# Designing a minibinder against ClpS

The binder covers a mostly helical patch on ClpS, the ATP-dependent Clp protease adaptor, here from Planctomycetota. The patch mixes hydrophobic side chains with glutamates and other polar groups.

Target sequence: MSDPNNTAMTVETDGGAAKTVVAAPPRPAPTRPRPRQLPPYKVLLHNDDVNTIEHVVLTLMKLLALPLEGAVEKTIEAHNHGIALLLVTHKERAELYQEQFATFKLTVTIEPDA

Starting binder, 71 residues: DELSRELKEILKNFQKFYKYKKEGNKEGMKEYAEKILKVLDRVGKLAYKKNDKFFIELWKFLKKKLEIDYQ

From the binder's first helix, L11, F14, Q15 and Y18 meet the target between L68 and E73. From its third, F54, E57, L58, F61, K64 and K65 cover a surface that includes target I53, E54, V57, L68, I76 and H79.

All structures and effects on binding here are computed, not measured. Each design is compared with the parent sequence, the best so far. Replacements always refer to the binder.

## In and around the helical interface

K8Y is predicted to leave binding essentially unchanged. Neither lysine nor tyrosine at this first-helix position keeps steady contact with ClpS, so the starting sequence remains the parent.

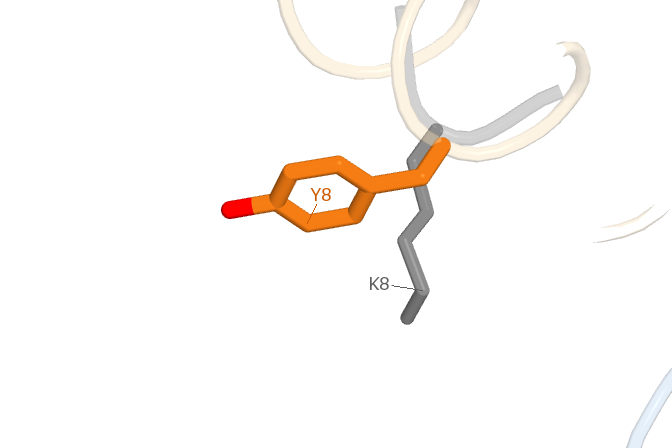
K8Y has no target residue near enough to draw; in the close-ups, old side chains are gray, new ones orange and target residues blue. In every panel, a dashed line is a polar contact in that particular model; a bond that most other predictions lack is treated as absent in the text.

With L62A, the binder appears in the model to bind less tightly. The third-helix leucine only grazes target L68 and V72, and alanine loses even that, although binder L7 gains contact with target I76. The leucine may help support the binding face.

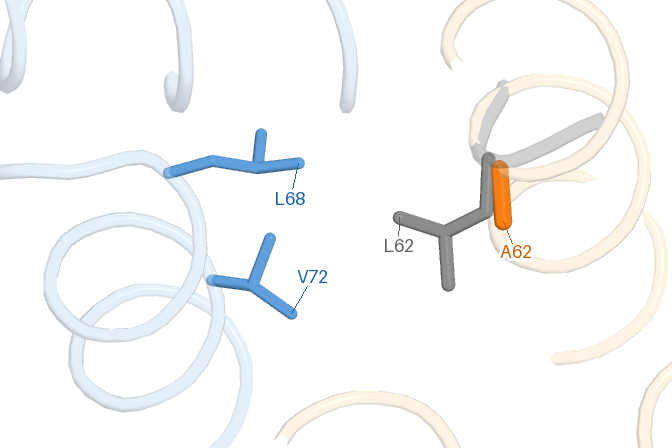
L62A is shown with target L68 and V72.

The predicted outcome of L58F is a loss of engagement. Phenylalanine keeps leucine's contacts with target I53, V72 and I76 and adds V57. However, binder L11 loses target E73 and binder K65 loses target L68, suggesting that the ring disturbs the surrounding fit.

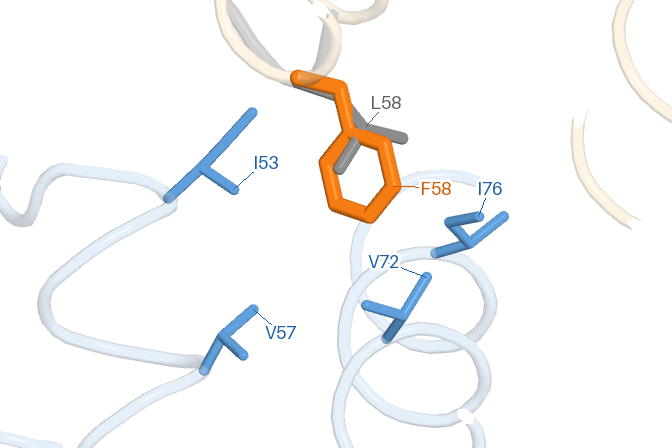
L58F is shown with target I53, V57, V72 and I76.

## The surface from target I53 to H79

F14M+F54S is expected to weaken binding greatly. Methionine keeps target L68 and adds E69, but serine retains only H79 of the four target residues under F54: I53, T75, I76 and H79. Binder Q15 also loses its hydrogen bond to target E69. Lost hydrophobic cover is a plausible cause, though either replacement may contribute.

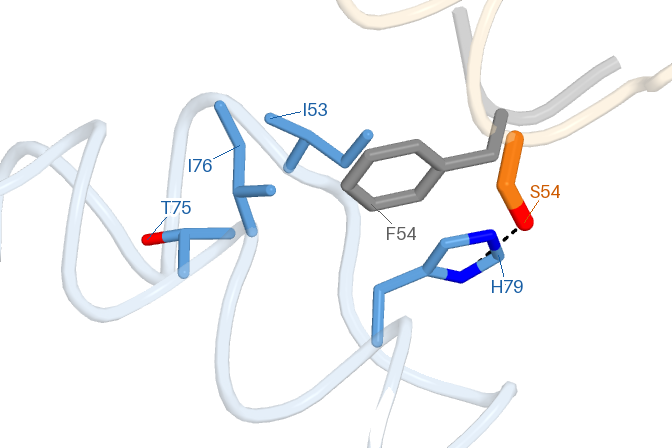
F54S is shown with target I53, T75, I76 and H79.

With F54I+L58E, the modelled binder holds the target far less tightly. No reliable pose emerges, so the new contacts are unknown. Removing a ring while placing a charge against target I53, V72 and I76 probably suits this greasy patch poorly.

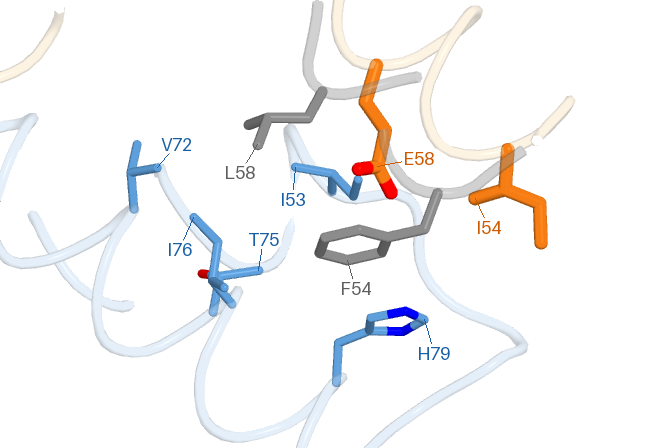
F54I+L58E, laid onto the parent's pose, is shown with target I53, V72, T75, I76 and H79.

The computed result of L11H+E57L is poorer engagement. Binder L11 lies against target E69, V72 and E73, whereas histidine keeps only E69. Binder E57 rests on target I53 and hydrogen-bonds to its backbone; leucine cannot make that bond and hardly reaches I53. Either loss could matter.

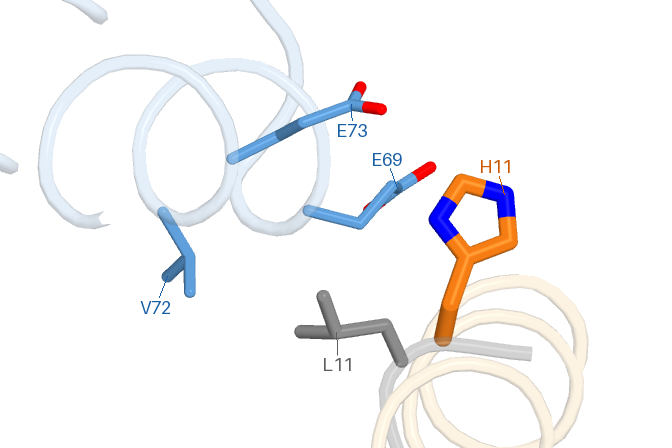
L11H is shown with target E69, V72 and E73.

F54S+K65R sharply weakens predicted binding. Arginine lies against target L68 just as lysine does, while serine merely brushes target I53 and H79, and binder Q15 loses its hydrogen bond. The missing ring is the likelier cause, although it is not tested alone.

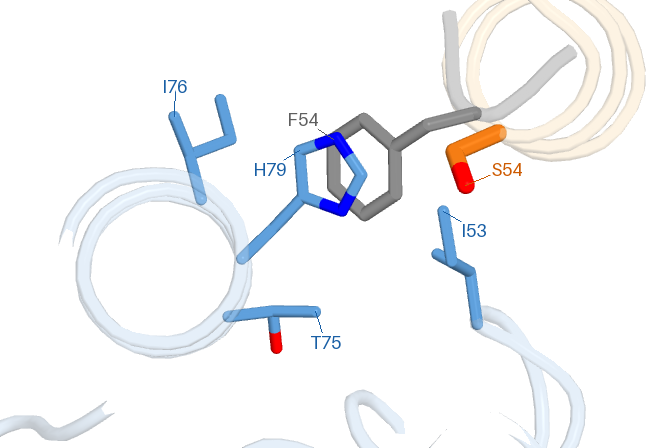
F54S is shown with target I53, T75, I76 and H79.

With F54K+F61Y, the binder is expected to bind much less tightly. Tyrosine preserves F61's contacts with target E54, V57 and L68. Lysine touches target I53 and H79 and hydrogen-bonds to the backbone of D48, but gives up T75 and I76. A polar bond may be poor compensation for a broad hydrophobic contact.

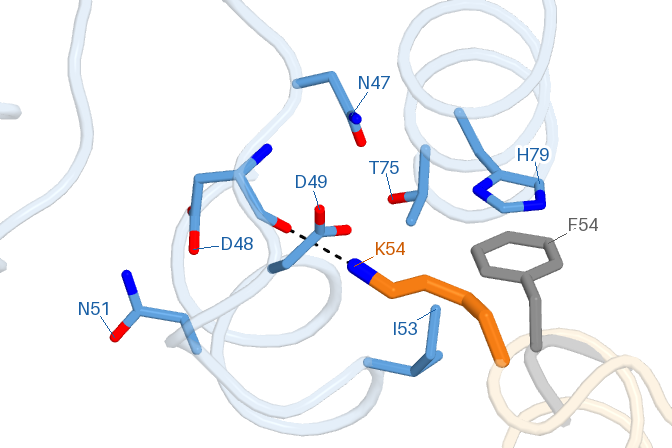
F54K is shown with target N47, D48, D49, N51, I53, T75 and H79.

## The first helix and the third-helix face

The predicted outcome of S4T is improved engagement. Neither serine nor threonine, near the start of the first helix, makes steady contact with ClpS, so the contacts do not explain the gain. This design becomes the parent sequence, and later designs carry T4.

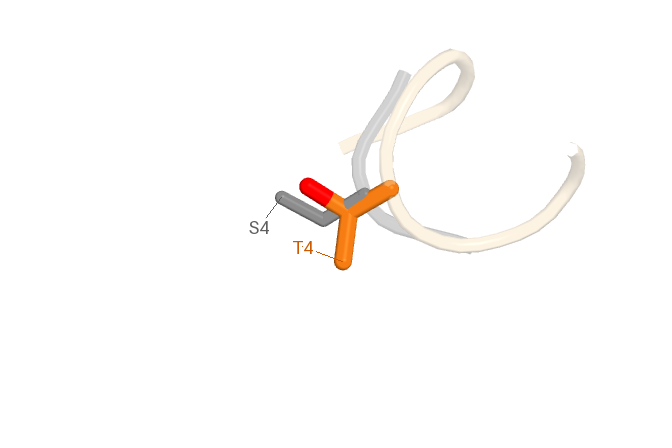
S4T is shown with no target residue close enough to draw.

F54H+L58V weakens modelled binding by a wide margin. Histidine touches and hydrogen-bonds to target H79 but loses I53, T75 and I76. The shorter valine keeps target I53 and I76 and loses V72. A small polar ring and a shortened neighbor probably cover too little of the patch.

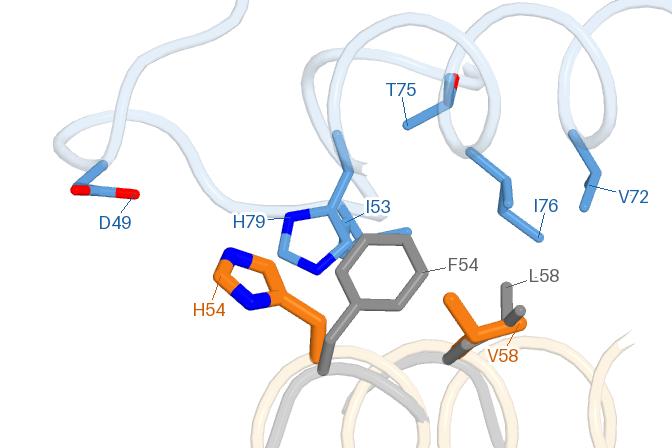
F54H+L58V is shown with target D49, I53, V72, T75, I76 and H79.

With L58F on this parent, the binder appears in the model to bind far less tightly. The ring adds target V57 and T75 to leucine's I53, V72 and I76. Touching more residues does not guarantee a better fit, and leucine's shape may simply match this space better.

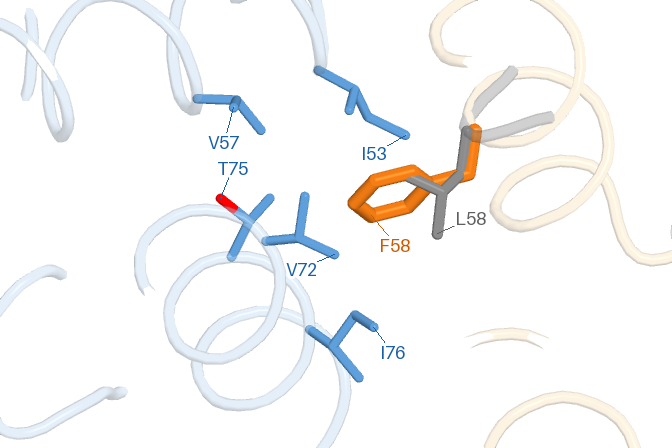
L58F is shown with target I53, V57, V72, T75 and I76.

The computed result of L7E+F61D is a large loss of engagement, with no dependable pose. In the parent, binder L7 skims target I76, and F61 covers target E54, V57, L58 and L68. Aspartate would bring negative charge beside target E54 and its hydrophobic neighbors, a likely penalty that cannot be separated from the effect of L7E.

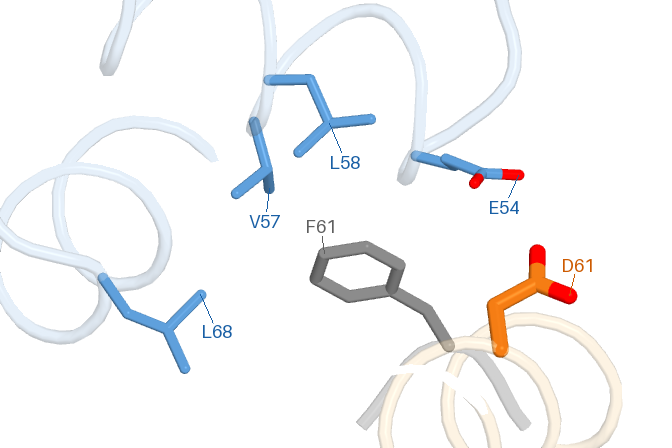
F61D, laid onto the parent's pose, is shown with target E54, V57, L58 and L68.

F14M alone is predicted to weaken binding. Methionine still meets target L68, but elsewhere binder Q15 loses its hydrogen bond, binder L58 loses target V72, and binder F61 loses target L58. The rigid ring may help seat the helices better than a flexible chain does.

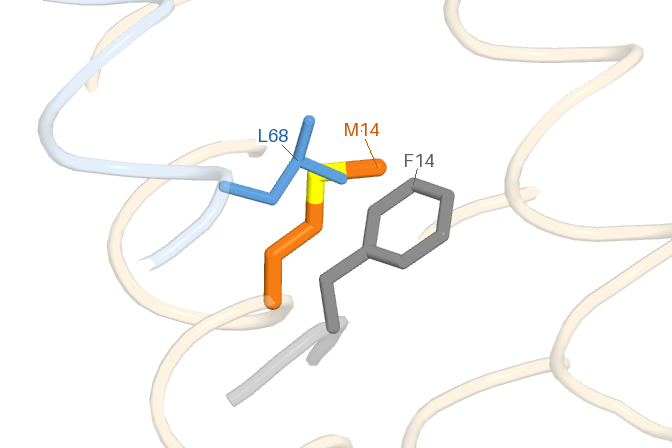
F14M is shown with target L68.

With F54I+E57M, the binder is expected to bind far less tightly, and its placement is uncertain. The pair removes both the ring over target I53, T75, I76 and H79 and the carboxylate that bonds to the I53 backbone. Both new side chains are hydrophobic, so that property alone seems insufficient here.

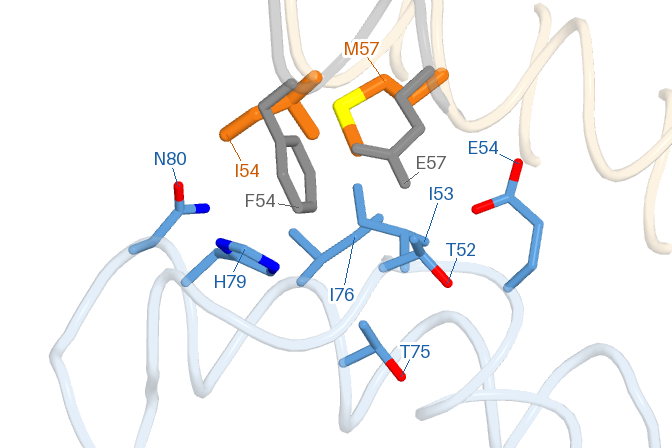
F54I+E57M is shown with target T52, I53, E54, T75, I76, H79 and N80.

The predicted outcome of E6L is no appreciable change in engagement. Neither side chain at this first-helix position contacts ClpS steadily. Neighboring binder L7 settles against target I76 without evident benefit, and the parent is retained.

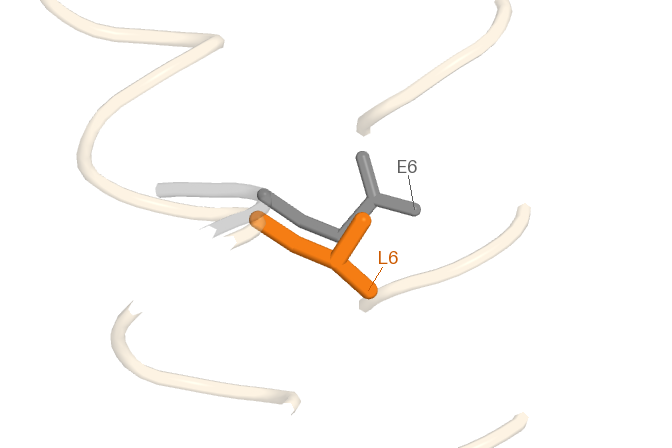
E6L is shown with no target residue close enough to draw.

F54W+F55Y strengthens predicted binding. Tryptophan keeps target I53, T75, I76 and H79 under a larger ring. F55 has no steady target contact, whereas tyrosine lies against target H79 and hydrogen-bonds to N80, plausibly through its added hydroxyl. The gain comes despite binder Q15 losing its hydrogen bond, binder L58 losing target V72 and binder F61 losing target L58. Both replacements are kept, and neither can be credited alone.

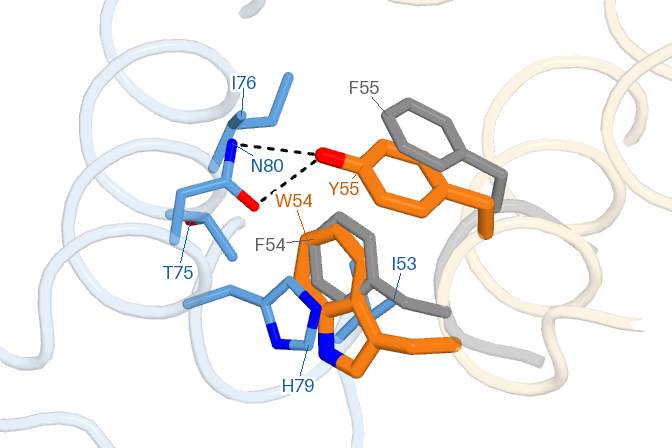
F54W+F55Y is shown with target I53, T75, I76, H79 and N80.

## What the ClpS surface asks of a binder

The best design carries S4T+F54W+F55Y. It is predicted to bind far better than the starting sequence, with a confidently modelled interface.

Final sequence: DELTRELKEILKNFQKFYKYKKEGNKEGMKEYAEKILKVLDRVGKLAYKKNDKWYIELWKFLKKKLEIDYQ

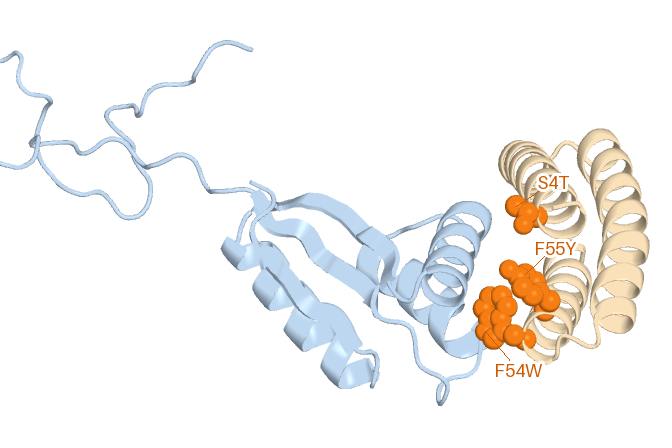
The final complex shows the target in pale blue and the binder in pale orange, with side chains that differ from the start as orange spheres.

The predictions favor a large hydrophobic aromatic at binder position 54, spanning target I53, T75, I76 and H79, with tryptophan doing best when paired with Y55 reaching target N80. Every design with serine, isoleucine, lysine or histidine at 54 fares much worse, though each also carries a second replacement.

They also favor leucine at binder positions 58 and 62, phenylalanine at 14 against target L68, and, for unexplained reasons, threonine at 4. Evidence from paired replacements suggests keeping binder L11 against target V72, F61 over target V57 and L68, and E57 bonded to the target I53 backbone. Binder K64's salt bridge to target E54 and Y18's contact with target L68 are present in the final model but untested.

The modelled results argue against phenylalanine at binder position 58, acidic side chains at 58 or 61, and trading hydrophobic cover at 54 for a single hydrogen bond.